Researcher: The starting design is an 80-residue minibinder against a HEPN domain-containing protein from Rhodospirillales.

The target sequence is: MKRKRYFPRPQPAGAVRPFETAEEAWFWFMRAHRARRDGQRFEAGGGMARPCEADDVYLAAVTLVRAGVLKVLHLRTLLEFGARDRPPDARLRDEARPARLWDEALDRMTTVLRRKGILA

The binder sequence is: SYEDTAEVLEEMREFPSENPPEGELEFALAVLEQILREVRAELAAAGGDDPEREALIAEIRALIEEVEAELRAKREARNQ

A model of the two together, with the target as the first chain:
């Protein structure tokens, strides 16, 4: 018995591309979250196809928080500067400590995000 | 510190989407639970008599209950 084959789906928009860094993924997730909170449409920055849903980034962060890997100070920095859509600037007096925490937090997230296919 | 914890808690009050998906609620819950753990540790280290931290703990527990209730409701709605 012969079975019909569907036409290939028109998903030519270049293969889904993982984010290059945890920082890129975090800003993307923060933008997606803000758009949802504000009832706005979210369009992926730079025309990049989504490698995941925003909830996948949430769940990666949950894993690290529950394992005690991310602390309140890490979360404060990630949320504050994620909301500002820019990293802390280590050259500024008031942002030097946040910049260290930002780098530390994102470094800790890198392994989990890579394992999930969110990062390259 | 109390200021760092209070700041994250304030962010968590403003964080929720209008109709948050389960992943967002799981994240909010995990953050609130981490804040609670750290405030409790600070209270114990200070000798246990700190009304500001005790009030903060009560507030965090109330928020956790709200998030848990919403998460439970989302899970039930998904199963219908």
């Amino acid at each position: 018995m012969k079975r019909k084959r569907y036409f290939p789906r028109p998903q030519p928009a270049g293969a889904v591309r993982p984010f290059e860094t945890a920082e890129e993924a975090w800003f993307w997730f923060m933008r997606a979250h803000r758009a949802r909170r504000d009832g706005q449409r979210f369009e992926a920055g730079g025309g990049m196809a989504r490698p995941c849903e925003a909830d996948d980034v949430y769940l990666a962060a949950v894993t690290l928080v529950r394992a005690g890997v991310l602390k309140v100070l890490h979360l404060r920095t990630l949320l504050e500067f994620g909301a500002r859509d820019r990293p802390p600037d280590a050259r500024l007096r008031d942002e030097a400590r946040p910049a260290r925490l930002w780098d530390e937090a994102l470094d800790r997230m890198t392994t989990v995000l890579r394992r999930k296919g969110i990062l390259a | 510190s109390y200021e760092d914890t209070a700041e994250v808690l304030e962010e968590m009050r403003e964080f929720p989407s209008e109709n948050p998906p389960e992943g967002e609620l799981e994240f909010a819950l995990a953050v609130l639970e981490q804040i609670l753990r750290e405030v409790r540790a600070e209270l114990a280290a200070a000798g246990g008599d700190d009304p500001e931290r005790e009030a903060l703990i009560a507030e965090i527990r109330a928020l956790i209950e709200e998030v848990e209730a919403e998460l439970r409701a989302k899970r039930e709605a998904r199963n219908q």

How does it sit?

Modeller: All structures and binding effects here are computed estimates, untested by experiment. Two binder helices and their connecting loop cover a largely helical surface. The binder's Phe15 and Phe27 meet target Tyr58 and Leu79, while its Asp4, Glu24, Glu26 and Glu33 form salt bridges with surrounding target arginines.

Researcher: Binder Gly23, in the second helix, grazes target Asp55 and Tyr58. Does Gly23→Ala impair binding?

Modeller: No, predicted binding improves. Alanine rests against both residues and target Leu59, and binder Glu24 gains a hydrogen bond to target Tyr58. The methyl probably fills a gap and steadies the helix. This mutant becomes the parent.

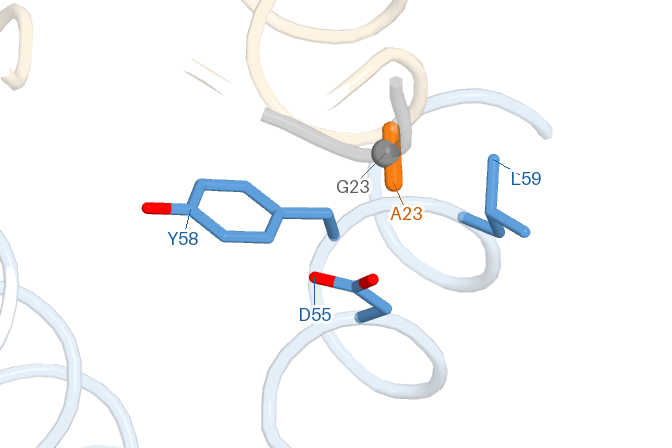
Gly23→Ala, with the old residue gray, the new one orange, and target Asp55, Tyr58 and Leu59 blue. Here and below, any dashes link polar atoms that lie close in one sampled model; some don't hold up in repeat predictions, and the text doesn't count them.

Researcher: Next come Phe15→Ala, Ser17→Trp, Phe27→Ile and Leu29→Glu together. Both phenylalanines contact target Tyr58 and Leu79, the serine meets target Arg36, and the leucine brushes target Arg66. Stronger or weaker?

Modeller: Much weaker, by prediction, with no reliable placement on the target. Losing two central rings is a plausible cause, but the four effects cannot be separated.

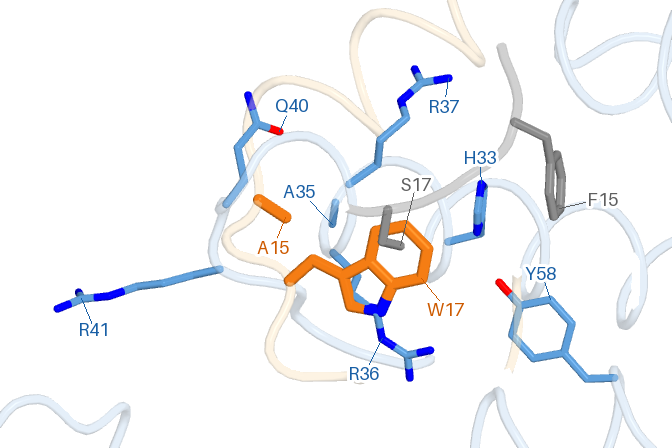
Ser17→Trp and Phe15→Ala laid onto the parent's pose, near target His33, Arg36, Arg37 and Tyr58.

Researcher: Binder Phe27 lies against target Tyr58, Ala61, Val62 and Leu79. Can I order Phe27→Arg without worrying about losing binding?

Modeller: No, binding is expected to drop sharply, and no convincing complex emerges. That nonpolar patch probably cannot compensate for burying a charge.

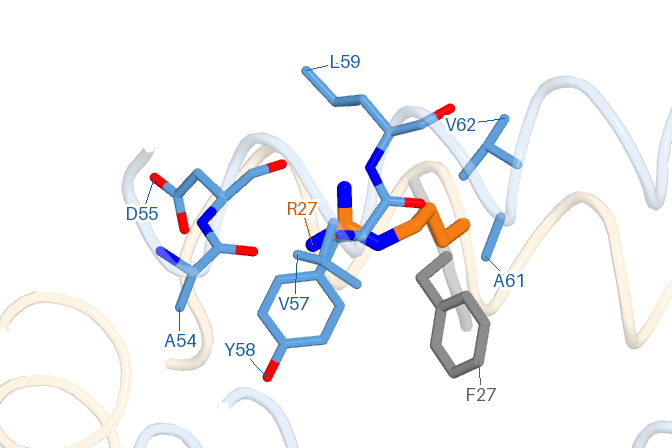
Phe27→Arg laid onto the parent's pose, near target Tyr58, Ala61 and Val62.

Researcher: Binder Asp4, in the first helix, touches target Leu73 and pairs with target Arg76. Which way does Asp4→Glu shift affinity?

Modeller: Steeply downward in the prediction, leaving the placement uncertain. The charge is unchanged, so side-chain length may be what matters.

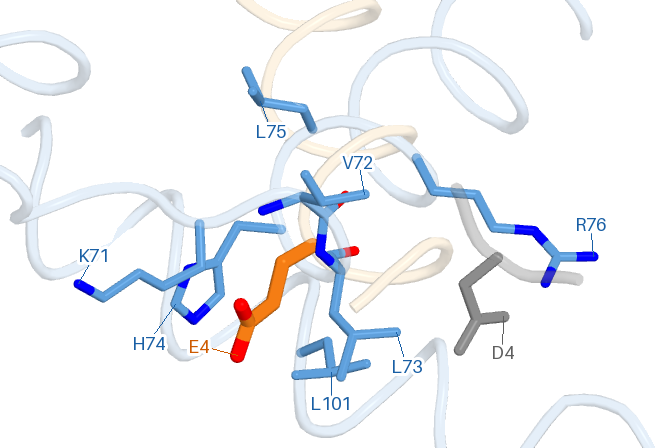
Asp4→Glu laid onto the parent's pose, near target Leu73 and Arg76.

Researcher: Binder Phe15 contacts target Met30, His33, Tyr58 and Leu79. Does Phe15→Met favour or disfavour binding?

Modeller: It strongly disfavours predicted binding in this parent, with no dependable pose. A flexible chain may supply too little of the ring's packing here.

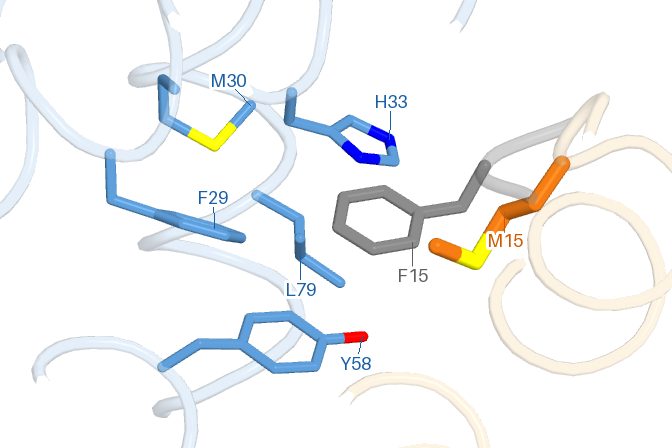
Phe15→Met with target Met30, His33, Tyr58 and Leu79.

Researcher: Binder Ala23 sits against target Asp55, Tyr58 and Leu59. Does Ala23→Lys do anything at all?

Modeller: Yes, it weakens modelled binding. The binder sits differently, with lysine only skimming target Arg66. A space that suits a methyl is probably too tight for lysine.

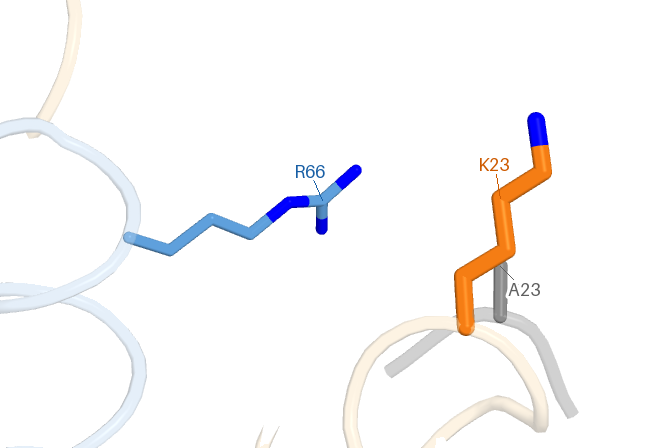
Ala23→Lys near target Arg66, with the parent laid onto the mutant's pose.

Researcher: Binder Glu38 touches target Val72 and hydrogen-bonds to its backbone. Does Glu38→Tyr impair binding?

Modeller: Yes, predicted binding is badly impaired, and no clear arrangement appears. The bulky ring may not fit at this end of the interface.

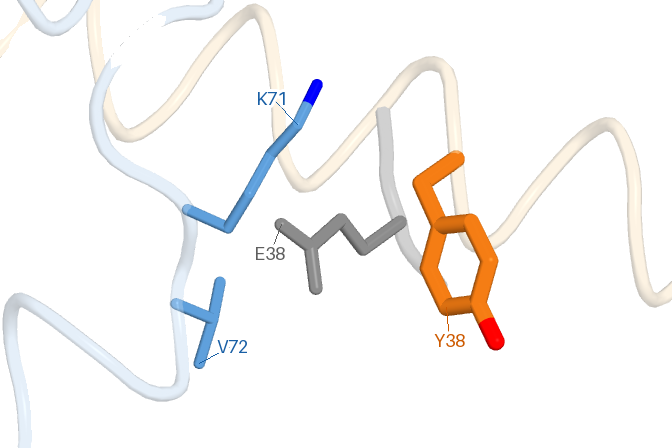
Glu38→Tyr laid onto the parent's pose, near target Lys71 and Val72.

Researcher: Binder Glu7, in the first helix, leans on target Arg76. Is binding stronger or weaker with Glu7→Asp?

Modeller: Neither; it is predicted to be about equal. Aspartate keeps the contact and adds a salt bridge, perhaps worth little because binder Asp4 already pairs with that arginine. The parent stays.

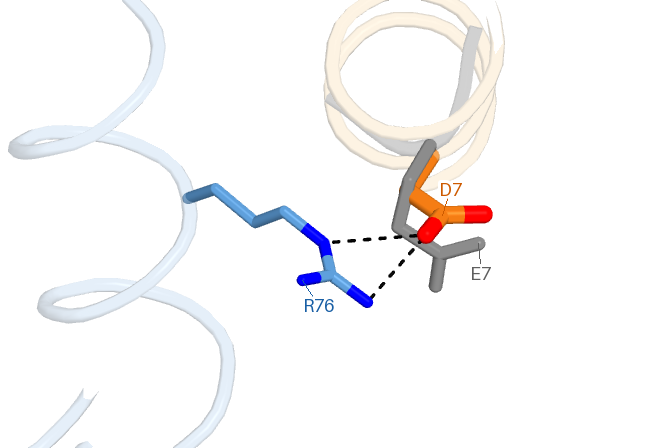
Glu7→Asp beside target Arg76.

Researcher: Binder Glu26 and Glu33 pair with target Arg66, binder Phe27 fills the central patch, and binder Gln34 meets target Val65 and Lys71. Can I safely order Glu26→Met, Phe27→Leu, Glu33→Arg and Gln34→Leu together?

Modeller: No, expect a large loss of binding, with no trustworthy pose. Removing two salt bridges and the ring could explain it, though no single replacement can be blamed.

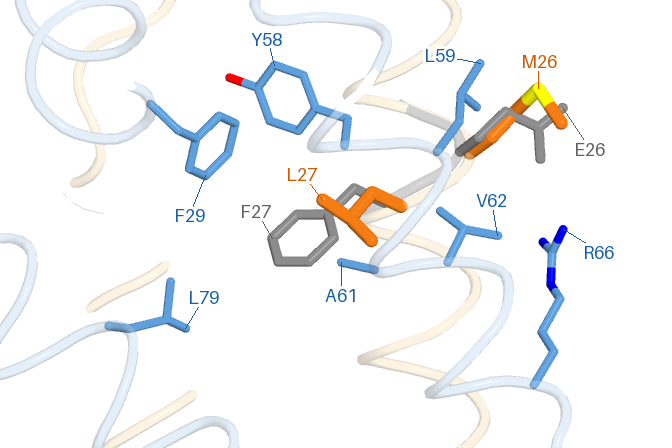
Phe27→Leu and Glu26→Met laid onto the parent's pose, near target Tyr58, Val62 and Arg66.

Researcher: Binder Glu24 forms a salt bridge with target Arg36 and a hydrogen bond with target Tyr58. Predict the direction for Glu24→Val.

Modeller: Computed affinity falls a long way, and the docking is unresolved. Valine can make neither polar interaction and is a poorer helix former, either of which could contribute.

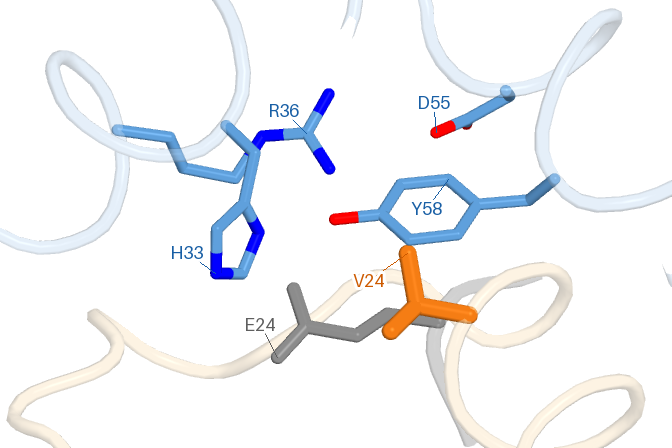
Glu24→Val laid onto the parent's pose, near target Arg36 and Tyr58.

Researcher: Binder Gln34, in the second helix, lies against target Val65 and Lys71. Comment on whether Gln34→Lys favours binding.

Modeller: It heavily disfavours modelled binding. The pose changes, and lysine finds no consistent partner. Its charge probably suits neither the target's valine nor its lysine.

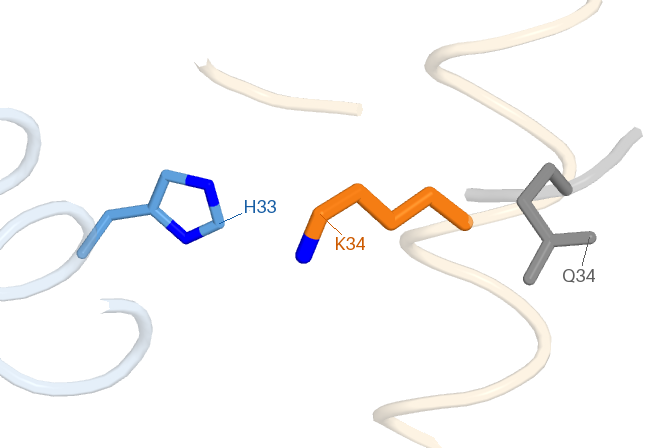
Gln34→Lys with target His33, the parent laid onto the mutant's pose.

Researcher: At that same site, does Gln34→Leu do anything to binding?

Modeller: Yes, it is predicted to strengthen it. Leucine keeps both contacts and reaches target Val72, suggesting that this patch prefers a nonpolar partner. Binder Thr5 takes over from binder Val8 against that valine, and binder Glu38 loses its hydrogen bond. This mutant is the new parent.

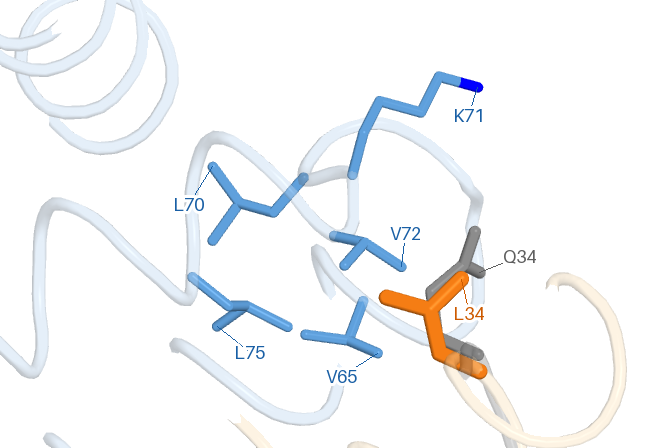
Gln34→Leu with target Val65, Lys71 and Val72.

Researcher: Binder Glu3 and Glu11 only graze target Arg76 and Leu79, respectively. Binder Phe15 contacts target His33, Tyr58 and Leu79, while Glu18 in the binder's loop has no regular partner. Do Glu3→Asp, Glu11→Leu, Phe15→Met and Glu18→Pro together impair binding?

Modeller: No, predicted binding improves, and all four enter the parent. Leucine settles against target Leu79 and Glu80, proline meets target Arg37, methionine retains the ring's partners, and aspartate stays marginal. Phe15→Met did badly alone in the earlier parent, so added packing elsewhere may support it, but individual credit cannot be assigned.

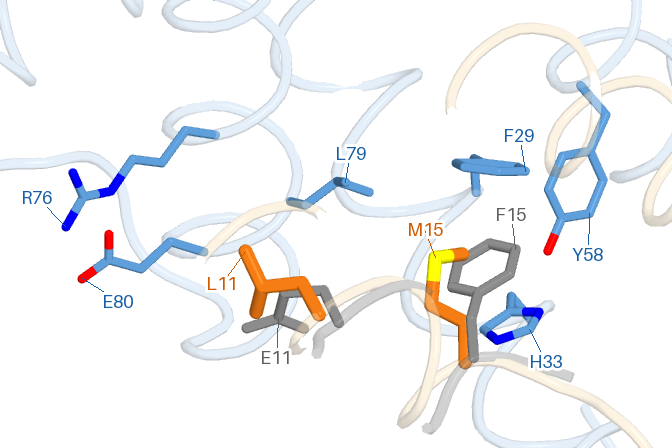
Phe15→Met and Glu11→Leu with target His33, Tyr58, Leu79 and Glu80.

Researcher: Binder Leu34 touches target Val65, Lys71 and Val72. Stronger or weaker with Leu34→Phe?

Modeller: Far weaker, as modelled. The ring keeps those partners and adds target Leu75, while binder Ile35 loses target Val72. Crowding is possible, but the contacts do not explain so large a drop.

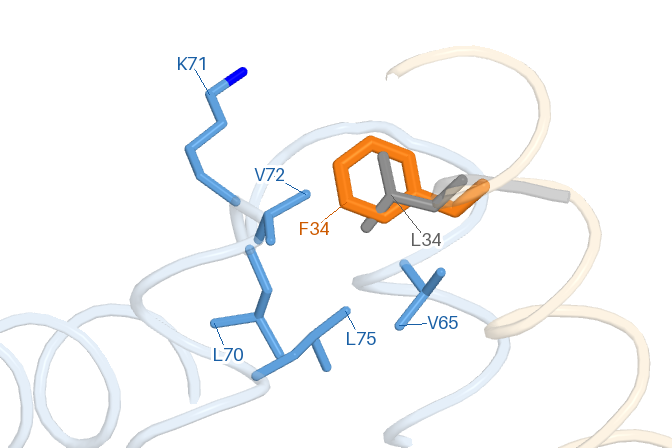
Leu34→Phe with target Val65, Lys71, Val72 and Leu75.

Researcher: Binder Leu29, in the second helix, hardly reaches target Arg66. Can I order Leu29→Ile without worry?

Modeller: No, predicted binding drops severely, without a credible pose. So faint a contact offers no explanation, though isoleucine's branching near the backbone might disturb the helix.

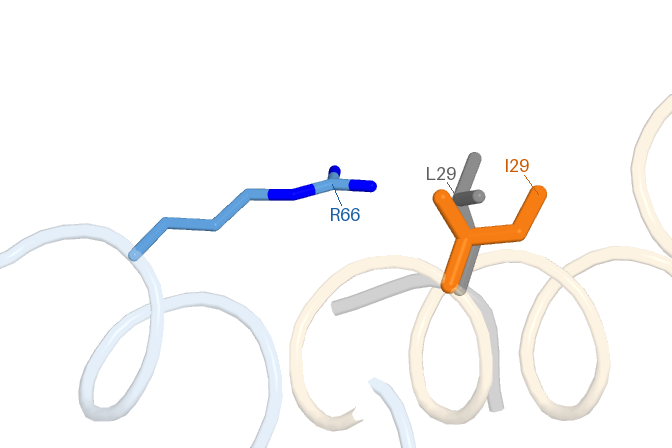
Leu29→Ile laid onto the parent's pose, near target Arg66.

Researcher: The binder's Pro18, Phe27, Val31 and Glu38 touch the target's Arg37, central patch, Leu75 and Val72, respectively. Where do Pro18→Gln, Phe27→Tyr, Val31→Met and Glu38→Met together take affinity?

Modeller: Far downward, by prediction, with no well-defined complex. A buried hydroxyl and a longer neighbour might overfill the centre, but neither is isolated here.

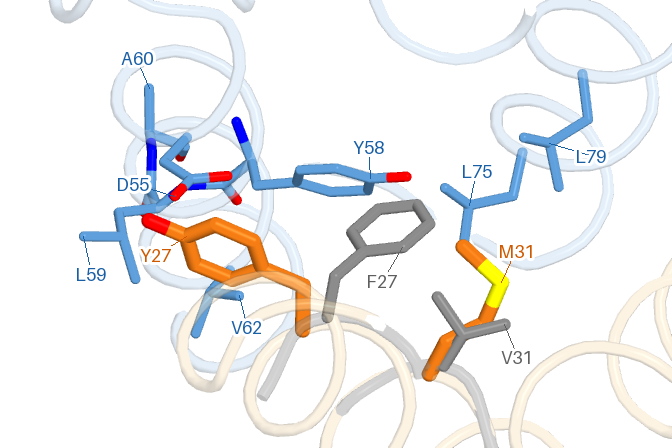
Phe27→Tyr and Val31→Met laid onto the parent's pose, near target Tyr58, Val62, Leu75 and Leu79.

Researcher: Binder Glu14, in the first helix, makes a backbone hydrogen bond to target Arg37. Does Glu14→Gln favour or disfavour binding?

Modeller: It is predicted to do neither. The bond persists, presumably because it needs no side-chain charge. The parent keeps glutamate.

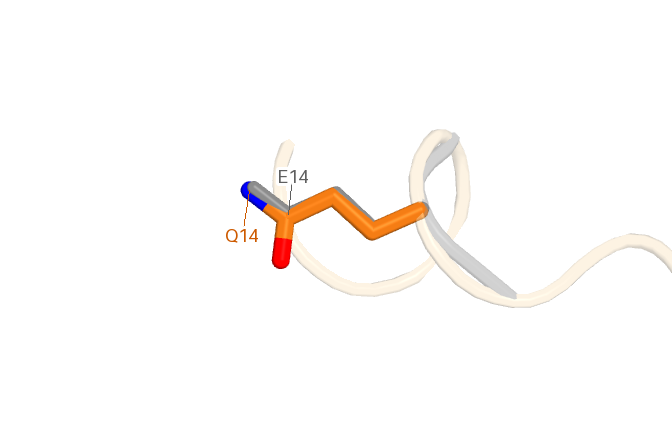
Glu14→Gln, with no target residue close enough to be drawn.

Researcher: Binder Glu38 still rests on target Val72. Does Glu38→Thr do anything?

Modeller: Not really; it is neutral in the prediction and is not carried forward. Threonine preserves the contact, and its compact shape probably fits where tyrosine did not.

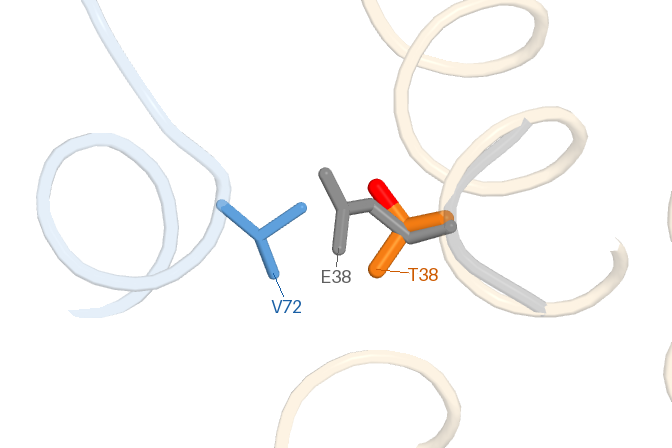
Glu38→Thr beside target Val72.

Researcher: Binder Asp4 and Glu24 pair with target Arg76 and Arg36. Binder Ser17 skims target His33, Arg36 and Arg37, and binder Phe27 holds the centre. Do Asp4→His, Ser17→Ala, Glu24→Lys and Phe27→Leu together impair binding?

Modeller: Yes, greatly, according to the prediction, and the binder cannot be placed reliably. Lost salt bridges, charge repulsion and reduced central packing may all contribute.

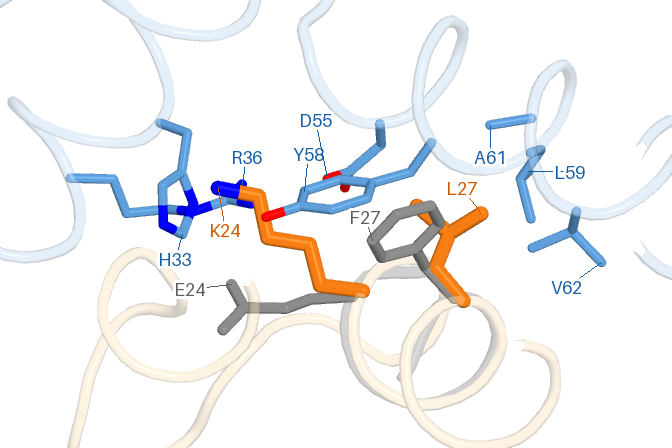
Phe27→Leu and Glu24→Lys laid onto the parent's pose, near target Arg36, Tyr58 and Val62.

Researcher: Which design comes out best overall?

Modeller: The parent carrying Glu3→Asp, Glu11→Leu, Phe15→Met, Glu18→Pro, Gly23→Ala and Gln34→Leu. It is predicted to bind far better than the start, with a confidently modelled interface.

Its sequence is: SYDDTAEVLELMREMPSPNPPEAELEFALAVLELILREVRAELAAAGGDDPEREALIAEIRALIEEVEAELRAKREARNQ

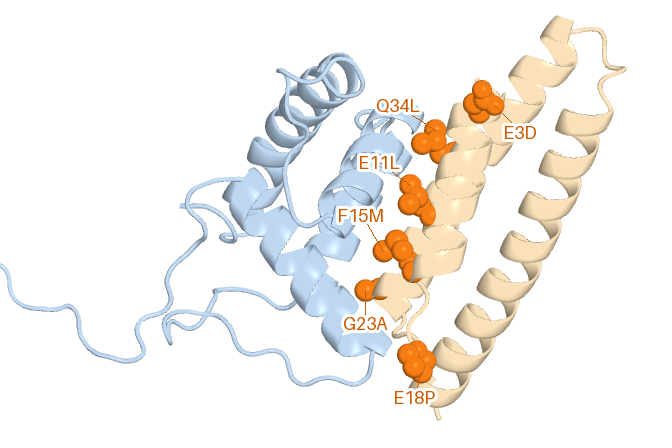
The whole final complex, target pale blue and binder pale orange, with side chains that differ from the start as orange spheres.

Researcher: What does this target want from a binder?

Modeller: The predictions favour a closely fitted nonpolar centre. That means binder Phe27 against target Tyr58, Ala61, Val62, Leu75 and Leu79, a small alanine at binder position 23, and leucine at 34 against target Val65 and Val72. The binder's Leu11, Met15 and Pro18 are favoured as part of a group, with no support for the methionine alone.

Around that centre, the predictions favour acids facing arginines: binder Asp4, Glu24 and Glu26 opposite target Arg76, Arg36 and Arg66, although only the first two are probed singly. Binder positions 7, 14 and 38 tolerate aspartate, glutamine and threonine, respectively. The predictions argue against positive charge at binder positions 23, 27 and 34, aromatic rings at 34 and 38, and valine at 24. Even conservative replacements such as Asp4→Glu and Leu29→Ile carry a large predicted cost.